The target is the thiamine biosynthesis protein ThiS.

Target sequence: MLQNRVVSGQRGNMPKTIMIRLNGEEYSTGAATLAGLISELGLEQRMIAIERNLEVVPKSQYASTPLITGDRIELVHMIGGG

Starting nanobody, numbered sequentially along the chain: QVQLVETGGGLVQAGGSLRLSCAASGSIDSILAMGWFRQAPGKEREFVATILVDAGKTYYADSVKGRFTISRDNGKNMVYLQMHSLKPEDTAIYYCAANYNVPRRNPEAFKYWGQGTQVTVSS

In silico complex, binder last:
């Protein structure tokens, strides 16, 4: 795991993307948090469960859970009978 | 269970255009991703394009970016692949695929497949 730090004083105009593994595939995302990733994927209204680096992340923590390069995200769509 | 039926394949000259259609039926409300894959003779099935059903976000193989467009008909069970500027190397059987999770490029991650439609691009 090596991150390319943005040096203090750089403008924040670049589209920042990072590379994560999403369900076993490399995925480039502009999201900074799990909540942002869910919004990018359009899954706000779906029943899903997320593990980040083998730890379950409850929905209440999506907005406060940062994504970093190399994160392993497992997303499970919970198909429920109504 | 989800059934997928592709139509729109055929013979076309290089530089030409085709539009493929995929009709989905069955238990489609649980589908999160639909896409197109293709298989040329002697090659493995390869990713062409995927659309995330809810977000409408699209992904393309580098070899088709700018030439192919995947789209979905809201309120209907149709996914389309509009192909422009076709090249002989686009010749393949094109398969519609669908899944209940968010895979994008790996054909092994897609559960449902159509029977395929042949696209042949002559030089």
């Amino acid at each position: 795991m090596l991150q390319n730090r943005v040096v203090s004083g750089q403008r924040g105009n670049m589209p920042k993307t990072i590379m994560i593994r999403l369900n076993g595939e490399e995925y480039s995302t502009g999201a900074a948090t799990l909540a942002g990733l869910i919004s990018e994927l359009g899954l706000e209204q779906r029943m899903i469960a997320i593990e980040r680096n083998l730890e379950v992340v409850p929905k209440s923590q999506y907005a406060s859970t940062p994504l970093i390069t190399g994160d392993r995200i497992e997303l499970v769509h919970m198909i429920g009978g109504g | 269970q989800v059934q997928l039926v592709e139509t729109g394949g055929g013979l076309v000259q290089a530089g030409g255009s085709l539009r493929l259609s995929c009709a989905a039926s069955g238990s489609i409300d649980s589908i999160l991703a639909m896409g197109w894959f293709r298989q040329a003779p002697g090659k493995e099935r390869e990713f062409v394009a995927t659309i995330l059903v809810d977000a409408g976000k699209t992904y393309y193989a580098d070899s088709v970016k700018g030439r192919f467009t995947i789209s979905r008909d809201n309120g209907k069970n149709m996914v389309y692949l509009q192909m422009h500027s076709l090249k002989p190397e686009d010749t393949a059987i094109y398969y519609c695929a669908a899944n209940y999770n968010v895979p994008r490029r790996n054909p092994e991650a897609f559960k449902y497949w159509g029977q395929g439609t042949q696209v042949t691009v002559s030089s």

All structures and binding outcomes described here are computational predictions, and none comes from measurement.

## Pro103Thr

The first variant alters CDR3 of the binder, where Pro103 only grazes Glu25 on a target strand. Pro103Thr is superior by the score and becomes the working design. Threonine is just as marginal a contact, but binder Val102 gains a backbone hydrogen bond to target Asn23. Binder Arg104 and Asp54 now rest against target Glu25 and Leu43, respectively, while binder Leu52 leaves target Leu41. Removing the proline ring may free the loop to fit the strand more closely.

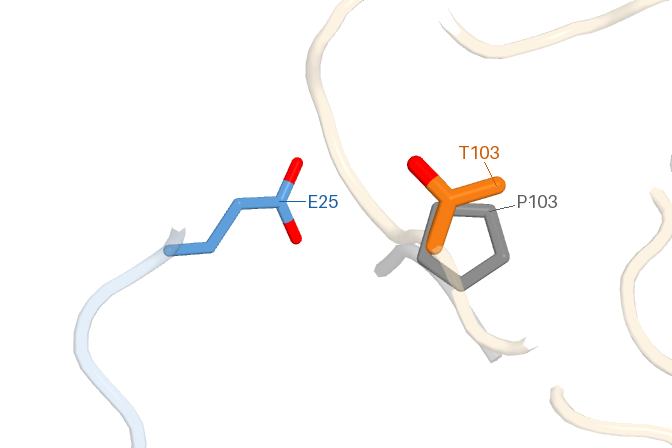
Pro103Thr beside target Glu25, with the old side chain in gray, the new one in orange and the target in blue. In every panel, a dashed line is a polar contact in that particular model; some don't hold up in repeat predictions, and the text doesn't count them.

## Lys57Tyr

In CDR2, binder Lys57 lies at the edge of the interface, lightly touching target Tyr27 and Glu40. With Lys57Tyr, the nanobody is expected to be a weaker binder, so lysine stays. The tyrosine settles against Glu40, and binder Thr103 gains a hydrogen bond to target Glu25. These additions may fail to compensate for the loss of a positive charge near an acidic residue.

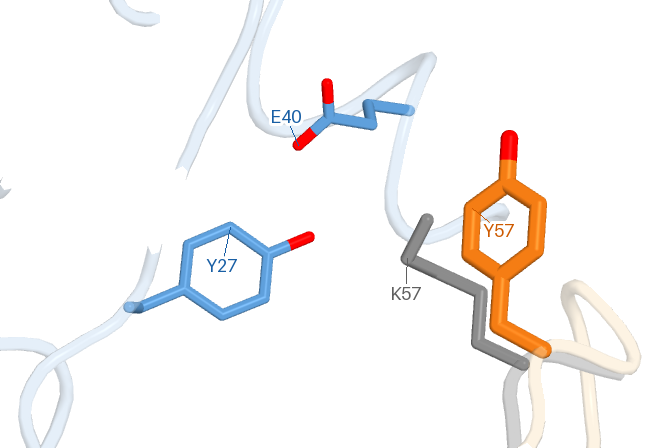
Lys57Tyr with target Tyr27 and Glu40.

## Arg104Leu

Binder Arg104 engages target Glu25 through packing, a salt bridge and a backbone hydrogen bond, and also bonds to the backbone of target Glu26. The Arg104Leu variant is expected to be a stronger binder and is carried forward. Leucine keeps only the backbone bond to Glu25 from that set, but lies against target Tyr27, while binder Thr103 forms a hydrogen bond to Glu25. Covering an aromatic ring with a nonpolar side chain is plausibly worth more here than a salt bridge that competes with water.

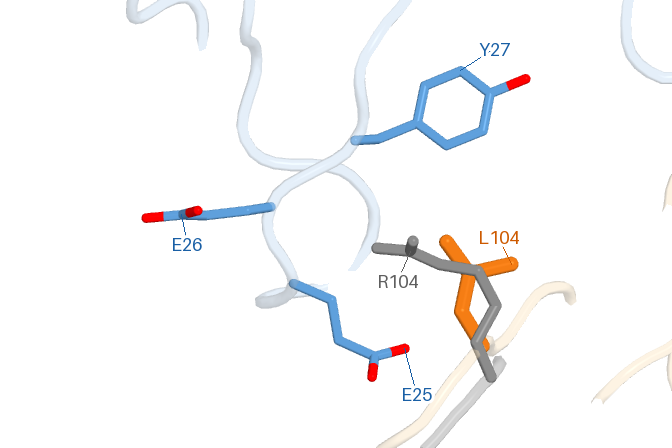
Arg104Leu with target Glu25, Glu26 and Tyr27.

## Asn101Tyr

Asn101, in the binder's CDR3, hydrogen-bonds to the backbone of Leu75 on another target strand. Asn101Tyr proves inferior by the score and is not retained. The ring contacts target Val76, but the Leu75 bond disappears, as do the backbone bond from binder Tyr100 to target His77 and the contact of binder Asp54 with target Leu43. A rigid aromatic side chain may be hard to accommodate against this strand.

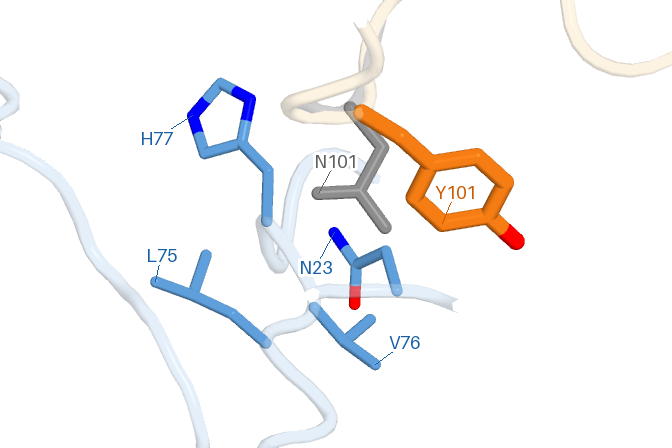
Asn101Tyr with target Asn23, Leu75, Val76 and His77.

## Asn106Ile

Further along CDR3, binder Asn106 makes a backbone hydrogen bond to target Glu25. Asn106Ile leaves the score essentially unchanged, and the working design keeps asparagine. Isoleucine trades the bond for side-chain contact with Glu25, and neighbouring binder Arg105 forms a salt bridge to the same glutamate. The gains and the loss appear to balance.

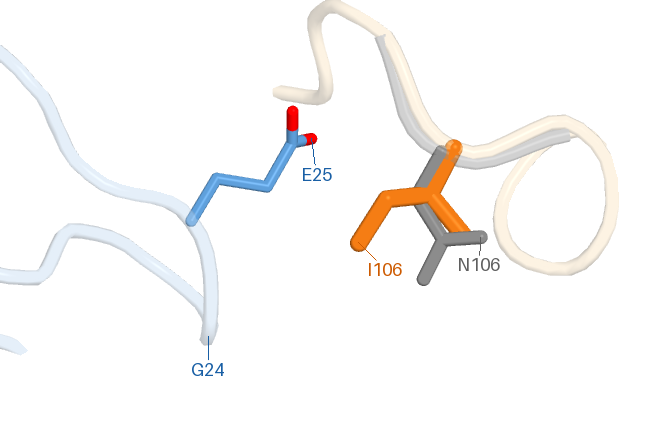
Asn106Ile with target Gly24 and Glu25.

## Ala55Leu

Binder Ala55, in CDR2, sits against Leu41 at the end of a target helix. A weaker binder is expected from Ala55Leu, which is set aside. The leucine contacts target Gly42 instead, and binder Asp54 loses its packing on target Gly42 and Leu43. Binder Leu52 reaches Leu41 and binder Ile31 gains a backbone bond to target Arg46, but the larger side chain probably displaces its neighbour from a close fit.

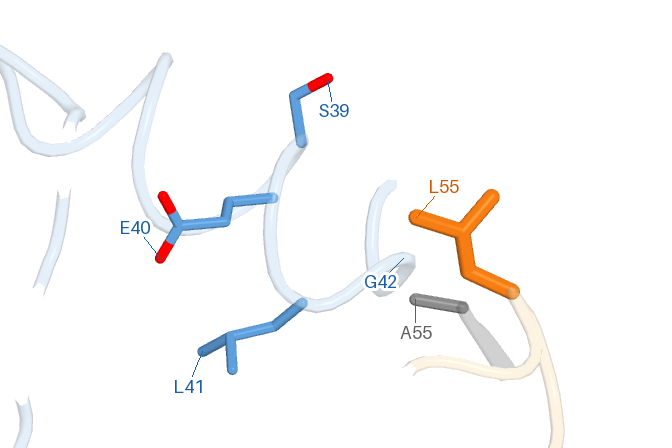
Ala55Leu with target Ser39, Glu40, Leu41 and Gly42.

## Thr103Pro

Binder Thr103 now hydrogen-bonds to target Glu25, and Thr103Pro restores the original residue in the presence of Leu104. The variant is markedly inferior by the score, so threonine remains. Proline touches Glu25 but cannot donate a hydrogen bond. Although binder Leu52 regains target Leu41, binder Ser30 loses its backbone bond to target His77 and binder Asp54 leaves target Leu43. Together with the first variant, this suggests that proline constrains CDR3 in a way that affects the seating of the other loops.

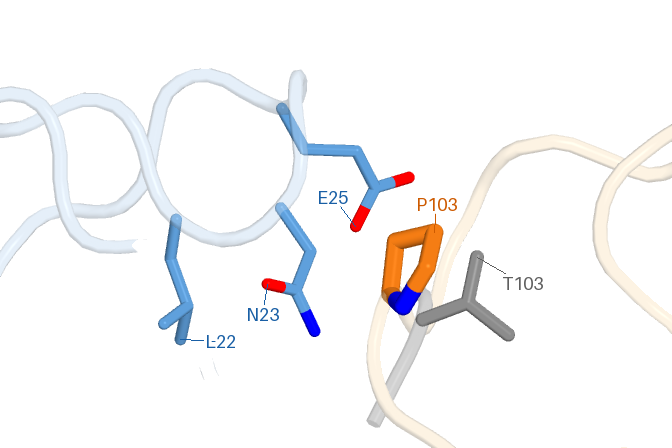
Thr103Pro with target Leu22, Asn23 and Glu25.

## Leu32Gln

In CDR1, binder Leu32 nestles among target Leu43, Arg46 and His77. Leu32Gln is expected to be a much weaker binder and is discarded. Glutamine contacts and hydrogen-bonds to His77 but no longer packs against the other two residues. Binder Tyr100 loses its bond to His77, and binder Asn101 switches from the backbone of target Leu75 to that of His77. A polar amide seems a poor replacement for a hydrocarbon that joins these parts of the target surface.

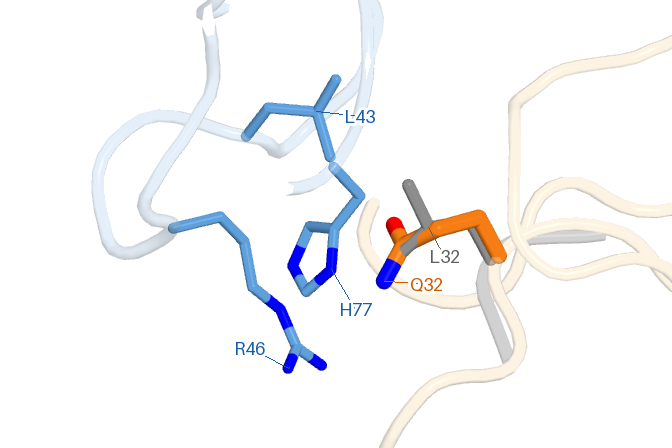
Leu32Gln with target Leu43, Arg46 and His77.

## Leu104Asn

Binder Leu104 covers target Tyr27 and bonds through its backbone to target Glu25. By the score, Leu104Asn is far inferior, and leucine is kept. Asparagine preserves the backbone bond and adds one to the backbone of target Glu26, as arginine did, but gives up Tyr27, which binder Lys57 now contacts. Both polar residues thus fare worse than leucine, pointing to nonpolar contact with the ring as the useful feature.

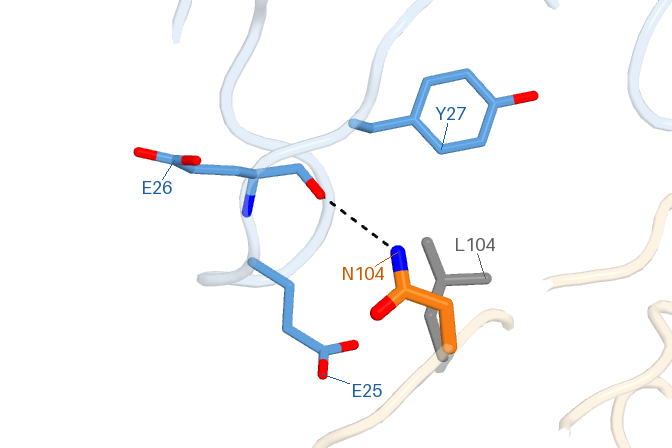
Leu104Asn with target Glu25, Glu26 and Tyr27.

## Leu32Ala

Leu32Ala shortens the binder side chain that spans target Leu43, Arg46 and His77. The result is inferior by the score and is not adopted. Alanine only brushes His77, while binder Asn101 exchanges its bond to target Leu75 for one to the His77 backbone and contact with target Val76. A methyl group probably leaves the site underfilled. The penalty is smaller than with glutamine, perhaps because no polar group has to be buried.

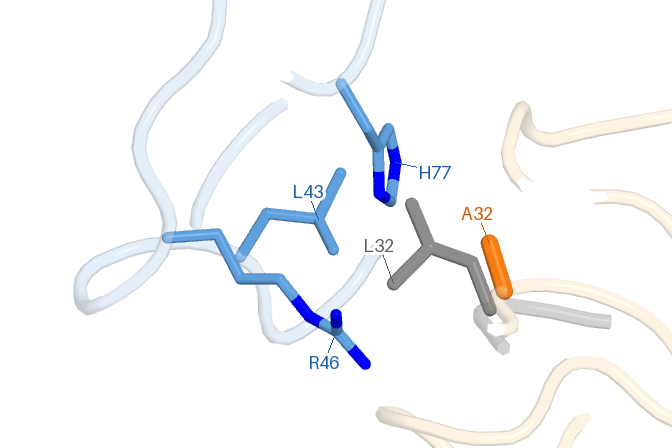
Leu32Ala with target Leu43, Arg46 and His77.

## Asn101Arg

Asn101Arg places a long, charged side chain where binder Asn101 bonds to the backbone of target Leu75. The variant is expected to bind about as well as the working design, which stays as it is. Arginine rests on target Val76 without the Leu75 bond. Binder Ser30 and Tyr100 both lose their backbone bonds to target His77, and Tyr100 also leaves target Ile79. The contacts do not explain why these losses are tolerated, and they caution against attributing the tyrosine result at position 101 to lost bonds alone.

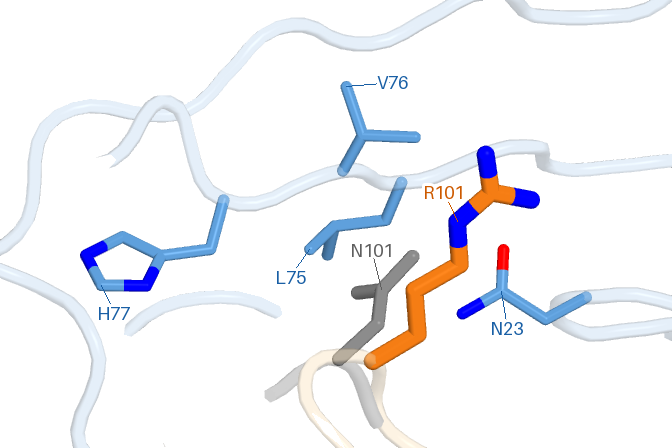
Asn101Arg with target Asn23, Leu75, Val76 and His77.

## Asn101Gln

Asn101Gln keeps the binder amide that bonds to the backbone of target Leu75 but extends it by one methylene. This variant is superior by the score and becomes the working design. Glutamine bonds to the backbone of target His77 instead and lies against both Val76 and His77, although binder Thr103 loses its bond to target Glu25. Tyrosine and arginine also reach Val76, so the likely advantage is that glutamine combines packing with a hydrogen bond to the strand, while leaving the neighbouring bonds to His77 intact.

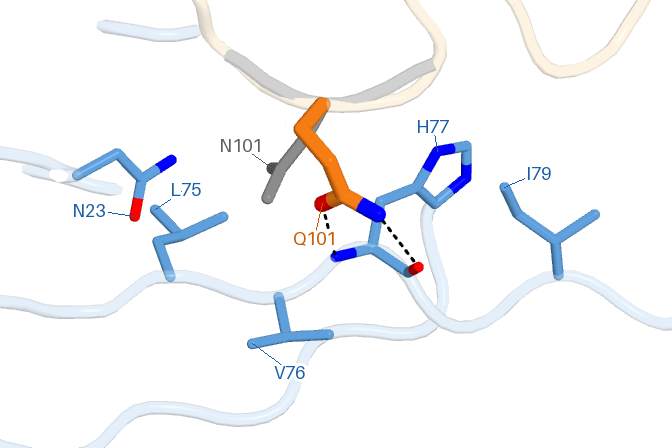
Asn101Gln with target Asn23, Leu75, Val76, His77 and Ile79.

## Tyr100Asp

Binder Tyr100 bonds through its backbone to target His77 and leans on Ile79 in the following target loop. With Tyr100Asp the score is about level, and tyrosine is retained. Aspartate maintains both interactions, while binder Ile31 gains a backbone bond to target Arg46 and binder Thr103 recovers its bond to target Glu25. Tolerance of so different a residue suggests that the aromatic ring contributes little.

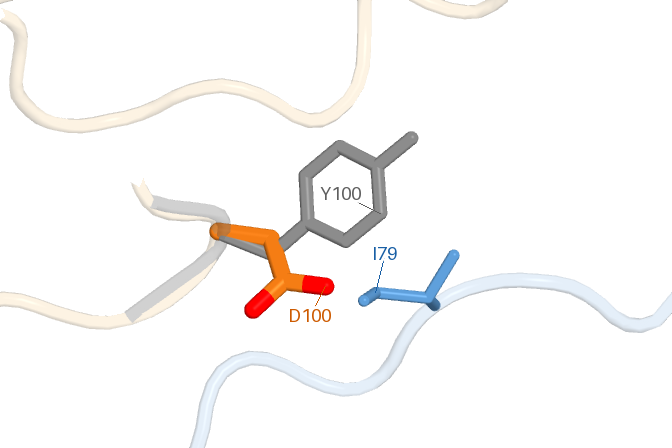
Tyr100Asp with target Ile79.

## Ala55Ser

Ala55Ser adds a hydroxyl to the small binder side chain that touches target Leu41. Neither a stronger nor a weaker binder is expected, so alanine stays. Serine holds the same contact, and binder Leu104 adds packing against target Glu25. Set beside the leucine variant, this implies that size matters more than polarity at position 55.

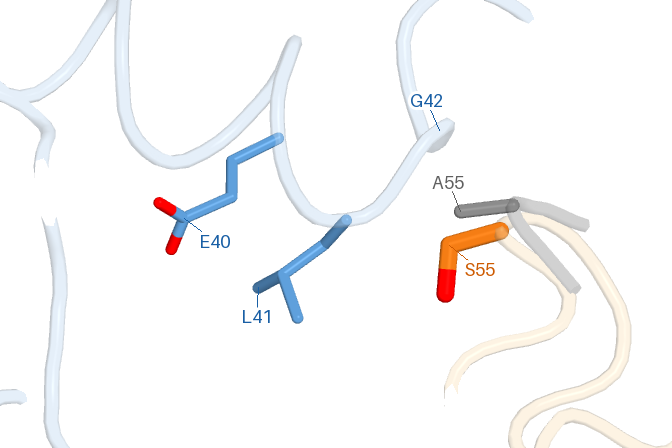
Ala55Ser with target Glu40, Leu41 and Gly42.

## Leu104Met

Leu104Met puts a more flexible nonpolar residue where binder Leu104 contacts target Tyr27 and makes its backbone bond to target Glu25. The two designs are comparable by the score, and leucine is kept. Methionine preserves both interactions and also lies against Glu25. Binder Lys57 reaches Tyr27, and binder Thr103 bonds to Glu25. The site apparently accepts either a branched or a straight hydrophobic side chain.

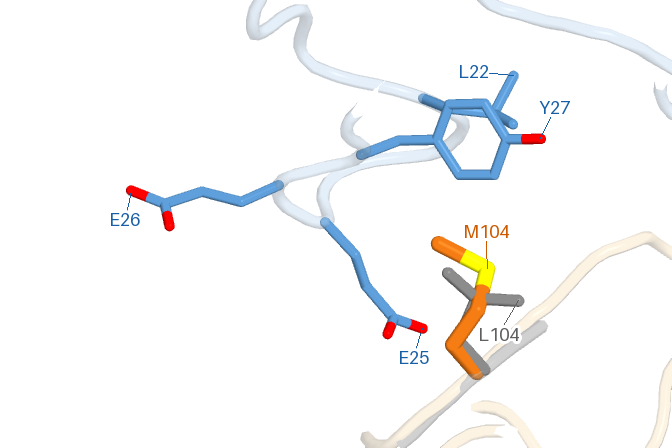
Leu104Met with target Leu22, Glu25, Glu26 and Tyr27.

## Leu32Trp

Leu32Trp enlarges the binder residue lodged among target Leu43, Arg46 and His77. A far weaker binder is expected, and the substitution is dropped. Tryptophan keeps Leu43 but turns from the other two toward target Leu41, packing against it and bonding to its backbone. The backbone bond to Arg46 passes from binder Asp29 to Ser30 and Ile31, and Ser30 loses its bond to His77. In CDR2, Leu52 gains target Leu41 while Asp54 leaves target Gly42. The indole seems too large to fit without shifting CDR1.

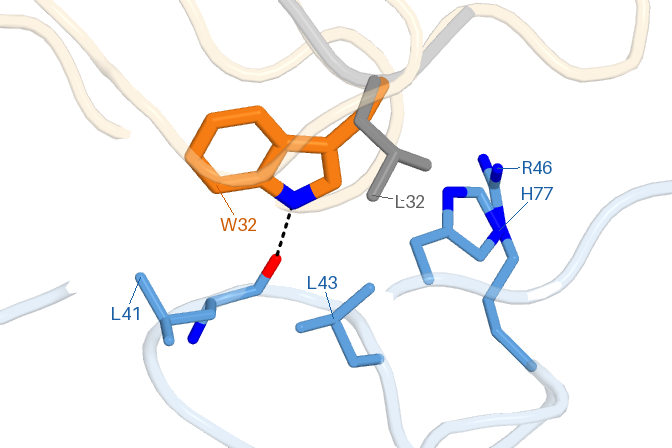
Leu32Trp with target Leu41, Leu43, Arg46 and His77.

## Asp54Glu

Binder Asp54 lies against Gly42 and Leu43 in a target loop and forms a salt bridge with target Arg46. Asp54Glu makes no appreciable difference to the score and is not carried forward. Glutamate reproduces all of these interactions, and binder Lys57 picks up contact with target Tyr27. The flexible arginine can presumably meet a carboxylate at either length.

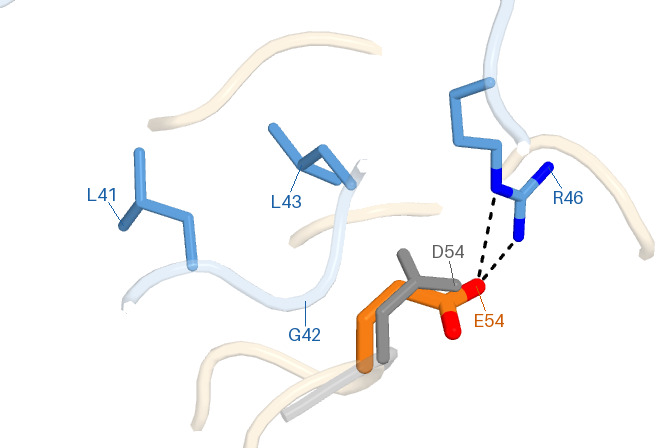
Asp54Glu with target Leu41, Gly42, Leu43 and Arg46.

## Tyr59Asn

Binder Tyr59, in CDR2, hydrogen-bonds to target Tyr27 in the starting design but only skims it in the working design. Tyr59Asn is expected to be a similar binder, and tyrosine remains. Asparagine makes no consistent contact with the target, while binder Lys57, Val102 and Leu104 gain packing on target Tyr27, Leu22 and Glu25, respectively. Position 59 appears peripheral in this arrangement.

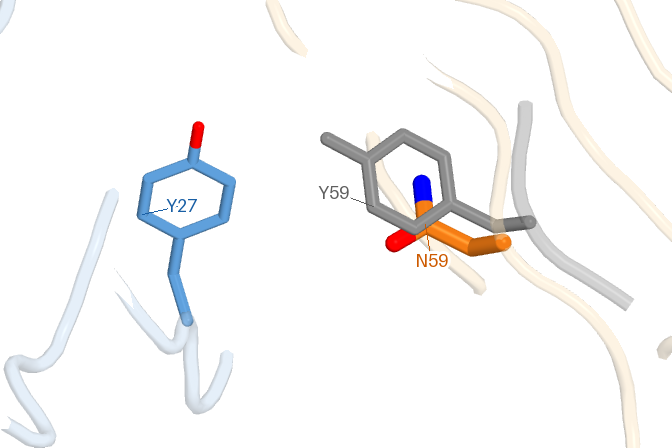
Tyr59Asn with target Tyr27.

## The final design and the preferences of ThiS

The best design carries Asn101Gln, Pro103Thr and Arg104Leu, all in CDR3. It is far superior to the starting nanobody by the score, and its interface is predicted with confidence.

Final sequence: QVQLVETGGGLVQAGGSLRLSCAASGSIDSILAMGWFRQAPGKEREFVATILVDAGKTYYADSVKGRFTISRDNGKNMVYLQMHSLKPEDTAIYYCAANYQVTLRNPEAFKYWGQGTQVTVSS

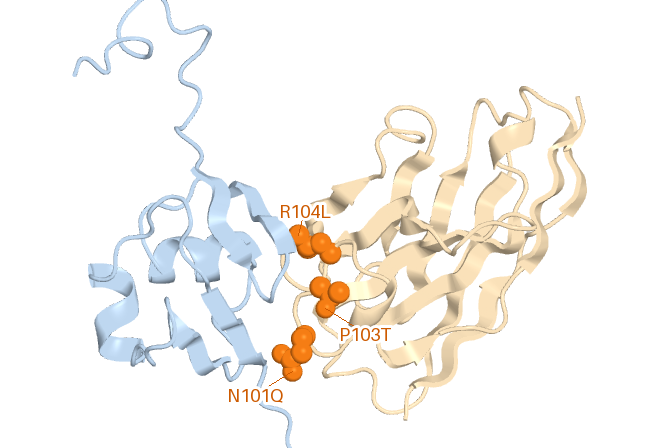
The final complex, with ThiS in pale blue, the nanobody in pale orange and the side chains that differ from the start as orange spheres.

The predictions favor a binder that meets ThiS with backbone hydrogen bonds and a few well-fitted side chains. In the final model, the backbones of binder Asp29, Ser30 and Tyr100 hold target Arg46 and His77, while those of Val102, Leu104 and Arg105 engage target Asn23 and Glu25.

Among the binder's side chains, position 32 calls for a medium-sized hydrophobic residue against target Leu43, Arg46 and His77, with leucine preferred to the smaller, larger and polar alternatives tested. Position 104 favors leucine or methionine over target Tyr27. Glutamine suits position 101, where it both packs on the target strand and bonds to the His77 backbone, and threonine is preferred to proline at 103. In CDR2, the models favor a small residue at 55 and lysine over tyrosine at 57, near target Glu40. Either acid serves at 54 opposite target Arg46, although no uncharged residue is tested there. Positions 59, 100 and 106 each tolerate the one substitution tried.

The predictions argue against proline at 103, bulk at 32 or 55, tyrosine at 101, and polar residues at 32 or 104, where an added hydrogen bond does not appear to repay the loss of hydrophobic packing.